Editing a minibinder for an NADPH-dependent FMN reductase

Our target is an NADPH-dependent FMN reductase from Syntrophobacterales.

Here is its sequence: MKVVALLSSPRQNGNSASLARRAVDVLNRNGCVVEVFALNQLSFKGCQACMACKTKMDRCAVDDGLTPVLESVRNAEGLIVATPVYWYDICAQLKTFVDRCYSFLKPDYLTNPQPSRLGTGRKLLFILTQGAPQPIEVYPKYRDIFKWLGFSESRLVHAVGVRDLGDVDKREDLFSEVEKAALWLIGK

And here is our starting binder: GLEERGRRRAEEFDDPEEVVRYAKEKAPSPIFDILPASEDFFVDVFKKAINNDDLDPEALKAGVKNSFGSEELAELFAAYYEKAKRERKKR

This is the structural model for those sequences.
Amino acid sequence: MKVVALLSSPRQNGNSASLARRAVDVLNRNGCVVEVFALNQLSFKGCQACMACKTKMDRCAVDDGLTPVLESVRNAEGLIVATPVYWYDICAQLKTFVDRCYSFLKPDYLTNPQPSRLGTGRKLLFILTQGAPQPIEVYPKYRDIFKWLGFSESRLVHAVGVRDLGDVDKREDLFSEVEKAALWLIGK
Amino acid sequence: GLEERGRRRAEEFDDPEEVVRYAKEKAPSPIFDILPASEDFFVDVFKKAINNDDLDPEALKAGVKNSFGSEELAELFAAYYEKAKRERKKR
Repeated sequence: MKVVALLSSPRQNGNSASLARRAVDVLNRNGCVVEVFALNQLSFKGCQACMACKTKMDRCAVDDGLTPVLESVRNAEGLIVATPVYWYDICAQLKTFVDRCYSFLKPDYLTNPQPSRLGTGRKLLFILTQGAPQPIEVYPKYRDIFKWLGFSESRLVHAVGVRDLGDVDKREDLFSEVEKAALWLIGK
Repeated sequence: GLEERGRRRAEEFDDPEEVVRYAKEKAPSPIFDILPASEDFFVDVFKKAINNDDLDPEALKAGVKNSFGSEELAELFAAYYEKAKRERKKR
């Protein structure tokens, strides 16, 4: 089973990255090879609204640091995304990737009962971290977006009360939750 | 029922742009506001669909329902497809 993990945080050792790495470690121990991308280390831009992915070719025409990421996700049966909550939403790095995922939709997606080039049945693990203890609603819209793209089964790990570097290290409950979600991702 | 209402509504429209604009106004889904495509692109998609004689009307309804979240709009799009097909044969 191919799994891709997107570490979206600008902080390499931040709370969302730490949870994602635990998920990856669990998957590796179970014989699953996970391709990991730290998005903030790549140079890329957002969707250019050029429509080339609908009119000229079957993938995004913008050639930059997201090109290999999009190709790997296109072929992934499981996807892990990990992001902090910034400004009531996912971080900019992840949102930029999401906008480029428009390239996964077929030209006739509006009228096609199978709108995604990726098919269906793929799994998503969404890891969301925030400093404030009151959960901010972010996940449902991305669940729905990724379902359209072919990730029809998804799970959320929503970590609240983790802001500073290392805050998640004491949260055995969160690491246990992420381990269970990782096993779910590969059918265990 | 929904099918008959869709047929009546489809007779009110003279071109596919009107159907797409009606759907934009009535759809519970915000699909027109959340994607980089223009309204003209959506109109072009529908124009291609109605010129495809091999298109299964039930598949069209399923796609429209999935995109717009409305069975009523799905029936409208299918009814307009049949109307446009009839009108091409008369020419």

Every structure here is computed, and every verdict on binding is inferred from those structures, with nothing measured.

We begin with two binder edits, Pro36Leu and Phe68Met. Pro36 sits in a loop against the target's Cys47, Ala49 and Tyr102, while Phe68, in helix 4, rests on target Leu110. Introducing the pair lowers the binder's predicted affinity, so the starting design remains our parent sequence. The variant has no reliable placement on the target. Proline restricts the backbone, so losing it may loosen the loop, though either edit could be responsible.

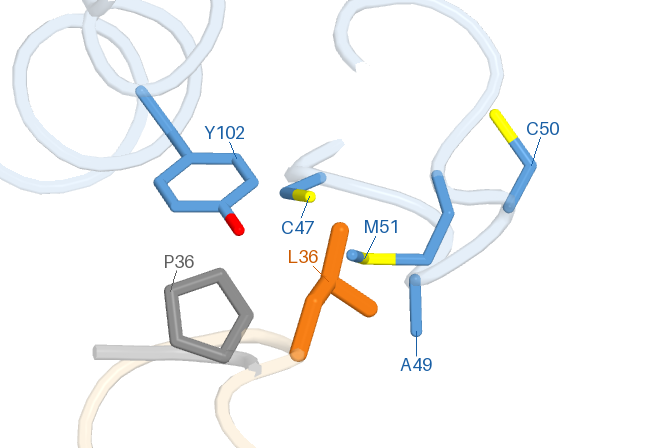
Pro36Leu, with the old side chain gray, the new one orange, and target Cys47, Ala49, Cys50, Met51 and Tyr102 blue. Here and below, any dashes link polar atoms that lie close in one sampled model; the text follows the consensus of the predictions, so the two can differ.

Round two combines Ala37Leu, Val45Asn and Val64His. The binder's loop residue Ala37 touches target Met51, Val45 in helix 3 meets target Asp108, and Val64 in helix 4 grazes target Leu110 and Thr111. In the prediction, the change seems to hurt badly. No convincing complex emerges, perhaps because two small hydrophobic side chains turn polar near the interface.

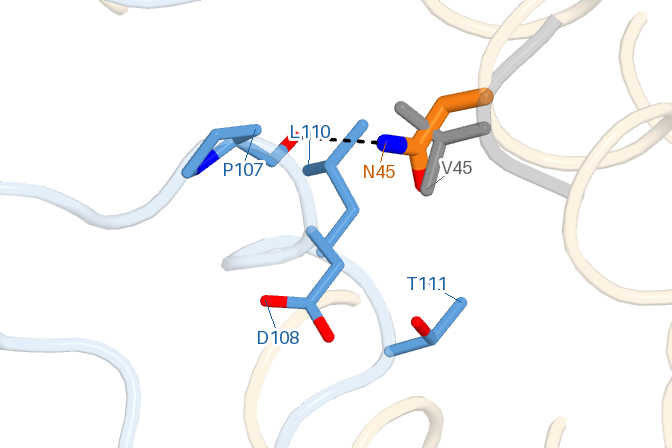
Val45Asn beside target Pro107, Asp108, Leu110 and Thr111.

Next come Phe42Leu and Leu60Tyr. Binder Phe42, in helix 3, lies against target Tyr109 and Leu110, and Leu60, in helix 4, against target Thr111. This set is predicted to underperform the parent sequence. Its position on the target is uncertain; shrinking one side chain while enlarging another may disturb how the two helices fit.

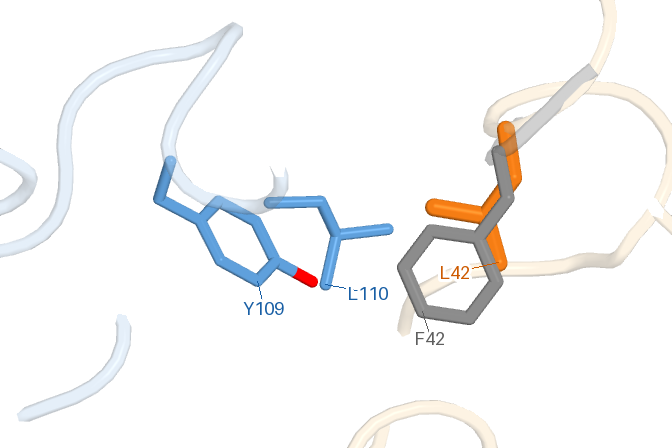
Phe42Leu with target Tyr109 and Leu110.

Round four brings Ala37Gly, Asn66Arg and Tyr81Arg. Ala37 is our contact with target Met51, Asn66 in helix 4 brushes target Pro115 and Trp148, and Tyr81 in helix 5 has no lasting target contact. Introducing these edits sharply lowers the expected affinity. We get no dependable contacts to read, although glycine could make the loop too flexible.

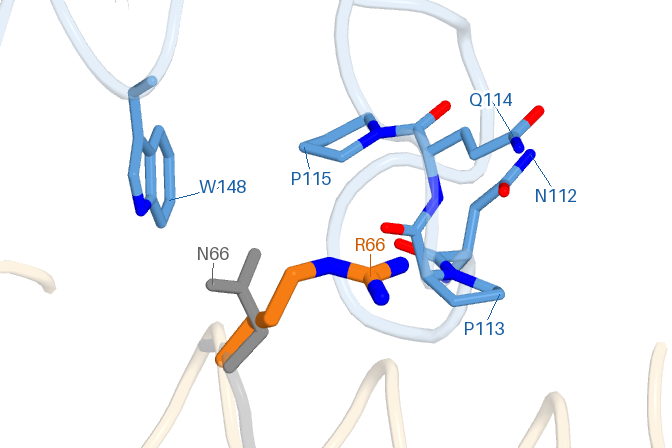
Asn66Arg, overlaid on the parent's pose, with target Asn112, Pro113, Gln114, Pro115 and Trp148.

Now take Leu60Asn with Asn66Tyr, replacing the leucine on target Thr111 and the asparagine near target Pro115 and Trp148. As modelled, this change hurts a great deal. The binder finds no clear seat, and one possible cause is that the shorter, polar asparagine cannot reproduce leucine's packing.

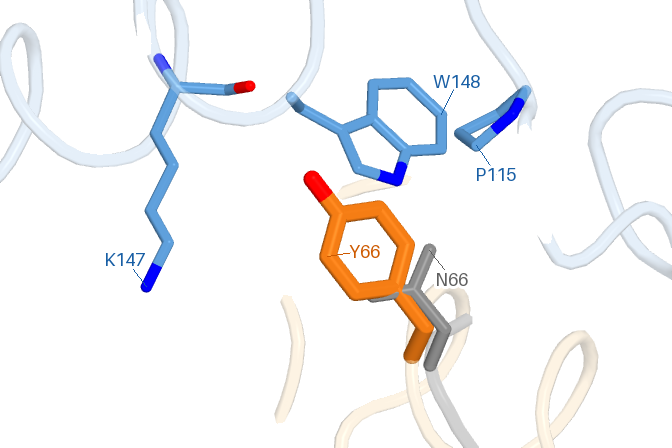
Asn66Tyr near target Pro115, Lys147 and Trp148.

Round six edits two loop neighbours, Pro36Ile and Ala37Arg. Between them, the old residues cover target Cys47, Ala49, Met51 and Tyr102. The pair falls far behind the parent sequence in predicted binding. There is no trustworthy arrangement to inspect, but a long, charged arginine may suit the spot beside target Met51 poorly.

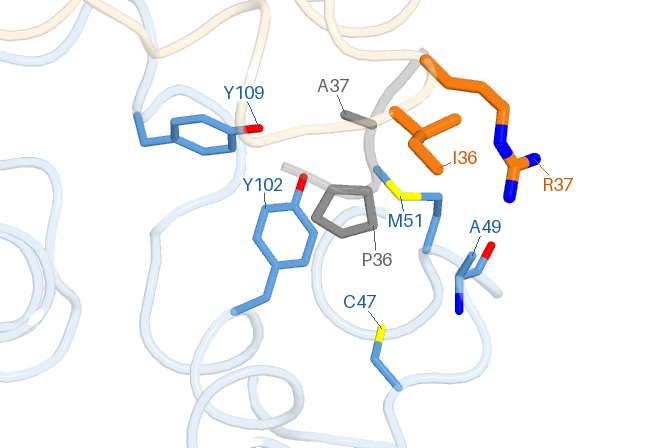
Pro36Ile and Ala37Arg, overlaid on the parent's pose, with target Cys47, Ala49, Met51, Tyr102 and Tyr109.

What about Pro36Ala with Leu60Glu? These replace the same loop proline and the leucine that meets target Thr111. Introducing them greatly lowers the computed affinity, and the binding geometry is unresolved. Plausibly the loop misses its rigid ring, or a charge is costly where leucine used to pack.

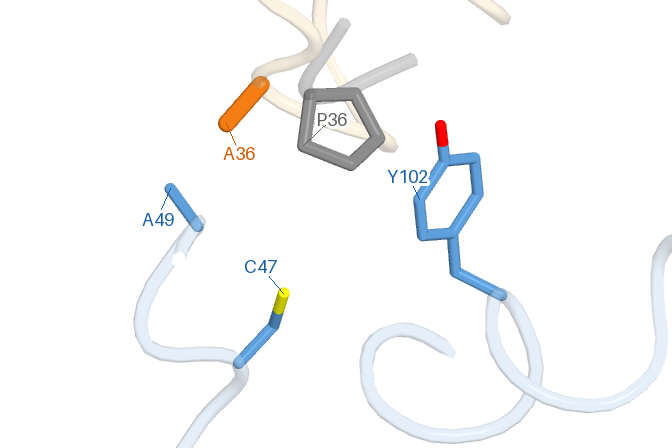
Pro36Ala with target Cys47, Ala49 and Tyr102.

Round eight pairs Ala59Lys with Tyr81Arg. Binder Ala59, in helix 4, touches target Pro113, while Tyr81 has no regular partner on the target. The change seems to help predicted binding, and this becomes our parent sequence. Binder Lys59 still meets target Pro113, and Arg81 stays out of steady contact. Lysine's long hydrocarbon stem may offer the proline more surface, but the contacts don't explain the gain or tell us which edit supplies it.

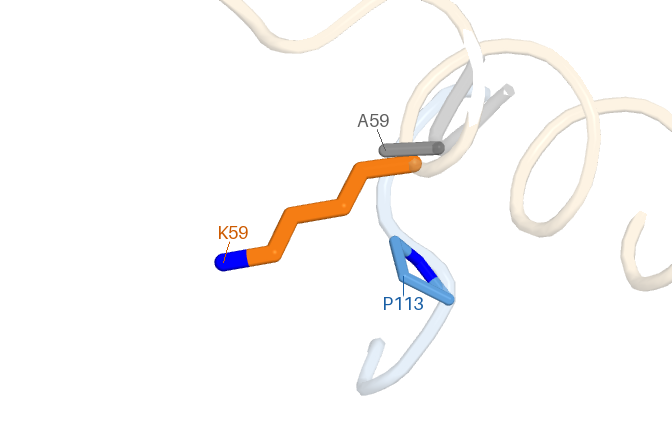
Ala59Lys beside target Pro113.

On that background we try Phe42Glu and Lys89Arg. Binder Phe42 leans on target Tyr109 and Leu110; Lys89, in helix 5, makes no consistent target contact. This set is predicted to underperform the parent sequence by a wide margin. No well-defined complex comes out. Trading an aromatic ring for a charge is the more drastic edit and may be costly in this particular sequence, but we can't separate the two.

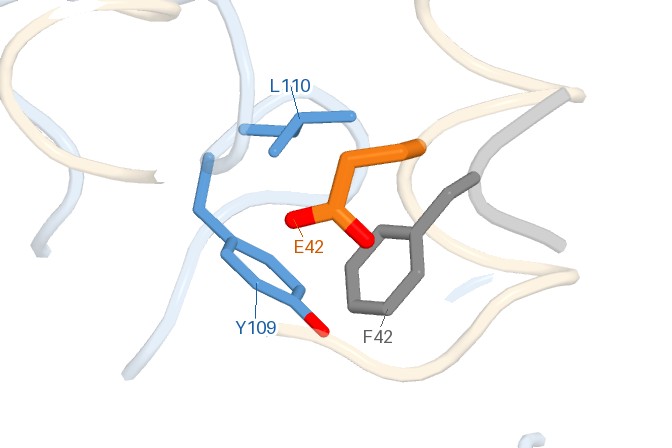
Phe42Glu, overlaid on the parent's pose, with target Tyr109 and Leu110.

Round ten adds three aromatics: Pro36Tyr, Ala62Tyr and Ser67Trp. In this parent, Pro36 touches target Ala49 and Tyr102. In the binder's helix 4, Ala62 skims target Pro113, and Ser67 rests on target Leu110 and hydrogen-bonds to its backbone and that of Tyr109. Introducing the three cuts the predicted affinity steeply. With no secure placement, we can only infer that the rings crowd close contacts and that serine's hydroxyl is missed.

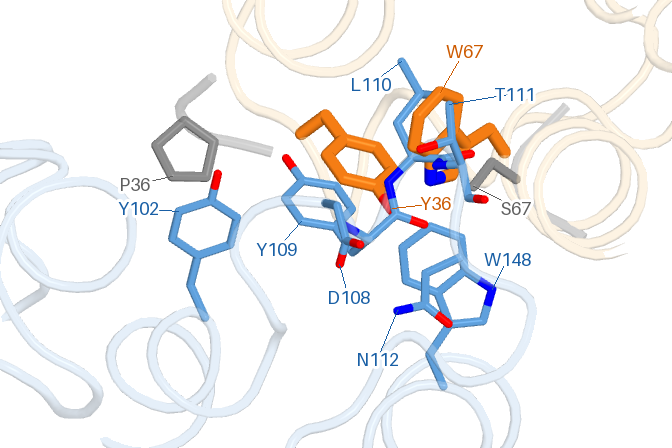
Pro36Tyr and Ser67Trp, overlaid on the parent's pose, with target Tyr102, Asp108 through Asn112, and Trp148.

Then we have Ile31Phe, Pro36Phe and Ser67Val. Binder Ile31, in a loop, lies on target Trp148, and the proline and serine have the contacts we just saw. The change appears to hurt severely in the prediction, leaving the docking uncertain. Valine is fairly small but has no hydroxyl, so lost hydrogen bonding could contribute, as could the two bulky rings.

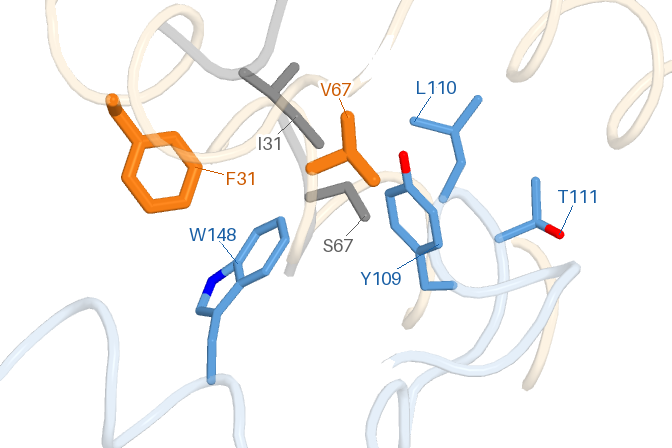
Ser67Val and Ile31Phe, overlaid on the parent's pose, with target Tyr109, Leu110, Thr111 and Trp148.

Round twelve is Lys24Met with Val64Leu. Binder Lys24, in helix 2, has no persistent target contact, and Val64 only just reaches target Leu110 and Thr111. This set outperforms the parent sequence in computed binding, and we carry both edits forward.

Met24 and Leu64 touch the target no more than their predecessors do, but other contacts shift. Binder Phe32 and Phe46 now meet target Leu110, and Pro36 regains target Cys47. Meanwhile binder Leu35 leaves target Trp148, and binder Phe42 and Ser67 lose their packing and hydrogen bond, respectively, to target Tyr109. The benefit may be indirect, with the new hydrophobic side chains adjusting the binder's own packing.

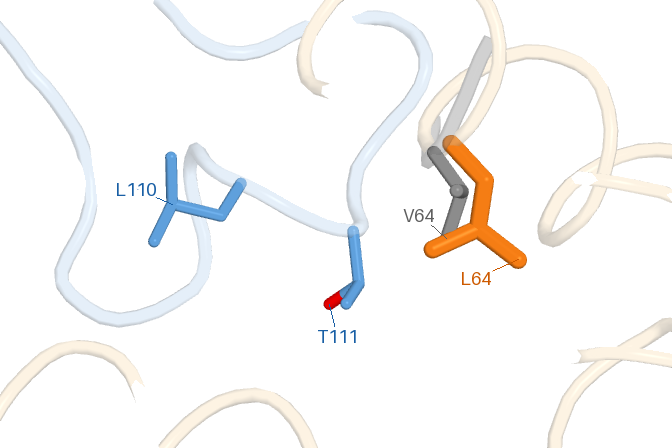
Val64Leu near target Leu110 and Thr111.

Round thirteen combines Ala23Leu, Phe42Glu and Ala62Glu. Binder Ala23, in helix 2, has no stable target contact, Phe42 now rests on target Leu110, and Ala62 lightly touches target Pro113. Introducing these edits greatly raises the predicted affinity, giving us a new parent sequence.

Binder Glu42 keeps the contact with target Leu110, and Glu62 settles against target Pro113, while Leu23 gains no target partner. Binder Lys59 lets go of that proline, and Phe41 loses a contact with target Tyr109. Glutamate may pack through its methylene groups while its charge faces water. Notice that Phe42Glu was also part of a large predicted loss in round nine, so its effect may depend on the surrounding sequence, or its companions here may outweigh a cost.

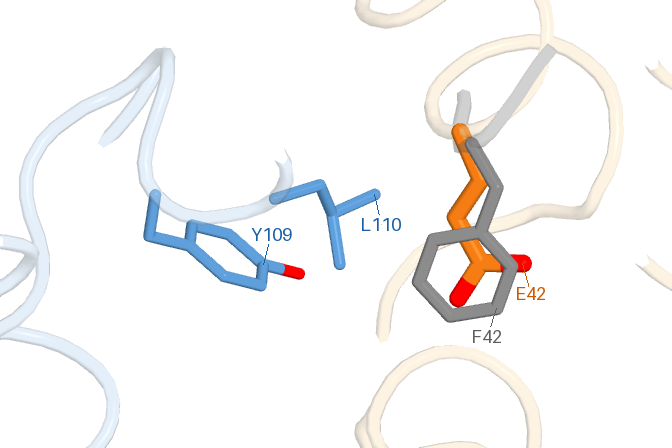
Phe42Glu beside target Tyr109 and Leu110.

Next are Pro36Ile and Phe41Tyr. The proline sits on target Cys47, Ala49 and Tyr102, and binder Phe41, in helix 3, on target Met51 and Lys54. The change seems to hurt modelled binding, so we leave it behind. Both new residues keep those partners, and Tyr41 even adds a hydrogen bond to the backbone of target Pro107. The contacts don't account for the loss; a looser loop or the cost of taking a hydroxyl out of water might.

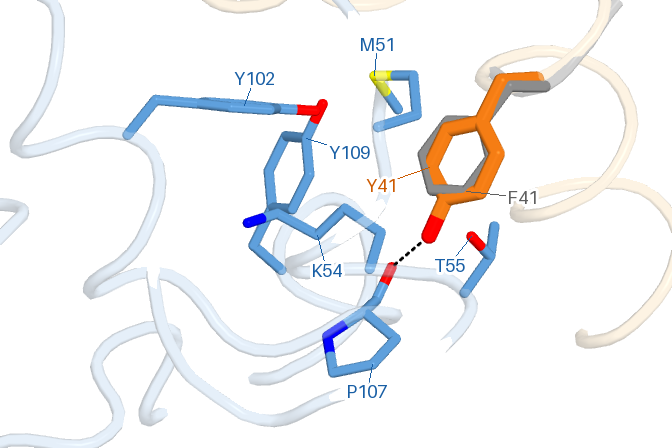
Phe41Tyr among target Met51, Lys54, Thr55, Tyr102, Pro107 and Tyr109.

Round fifteen makes Glu62Asp and Gly63Arg in helix 4. Binder Glu62 lies against target Pro113, and Gly63 faintly contacts the target stretch from Leu110 to Pro113. This set is predicted to underperform the parent sequence and is dropped. Arg63 reaches target Leu110, Thr111, Asn112 and Pro115, hydrogen-bonding to the Asn112 backbone, and binder Lys59 returns to target Pro113. But the shorter Asp62 loses steady contact, and binder Val45 comes off target Leu110. Those losses may outweigh what the arginine adds.

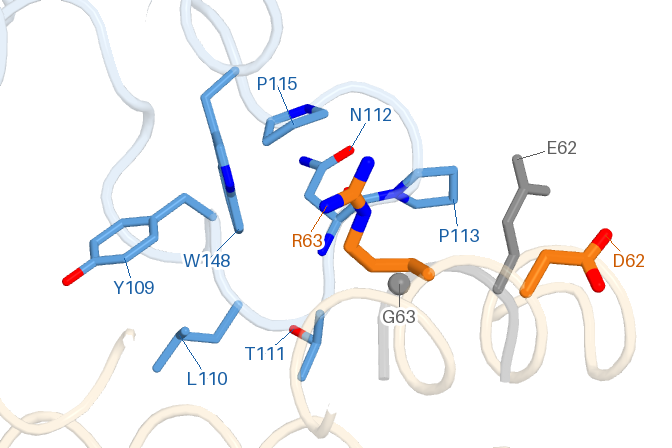
Gly63Arg and Glu62Asp with target Tyr109 through Pro113, Pro115 and Trp148.

So our best design comes from round thirteen, and it is predicted to bind far better than the start. It carries Ala23Leu, Lys24Met, Phe42Glu, Ala59Lys, Ala62Glu, Val64Leu and Tyr81Arg.

Here is its sequence: GLEERGRRRAEEFDDPEEVVRYLMEKAPSPIFDILPASEDFEVDVFKKAINNDDLDPEKLKEGLKNSFGSEELAELFAAYREKAKRERKKR

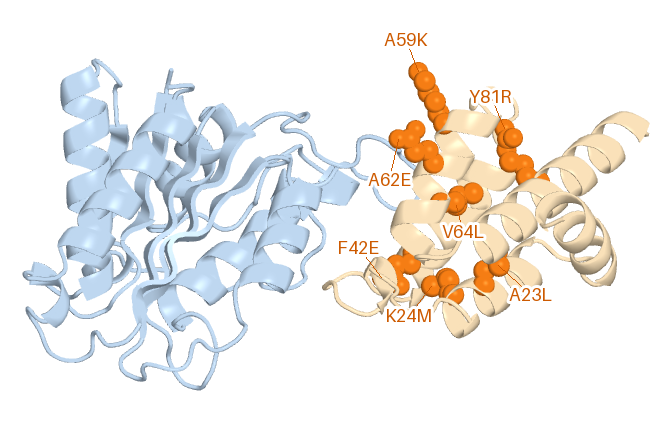
The whole final complex, with the target pale blue, the binder pale orange, and side chains that differ from the start as orange spheres.

What does this target want? The predictions favor a largely hydrophobic surround for its loop at Leu110 and Thr111. In the confidently modelled final interface, the binder supplies this through Phe32, Val45, Phe46, Ala49 and Leu60, joined by Glu42 and by the small Ser67, which hydrogen-bonds to the target backbone. Binder Leu35, Pro36, Ala37 and Phe41 cover the patch around target Met51 and Tyr102. Binder Ile31 and Asn66 meet target Trp148, and Glu62 is long enough to reach target Pro113.

The predictions also favor keeping the binder's rigid proline at 36, small alanine at 37, hydrophobic leucine at 60 and serine hydroxyl at 67. Every set replacing one of these fares worse, though none is changed alone. They argue against crowding those positions or choosing edits merely for extra hydrogen bonds, and they favor sets that preserve these residues while adjusting the interface's edges and the helices behind it.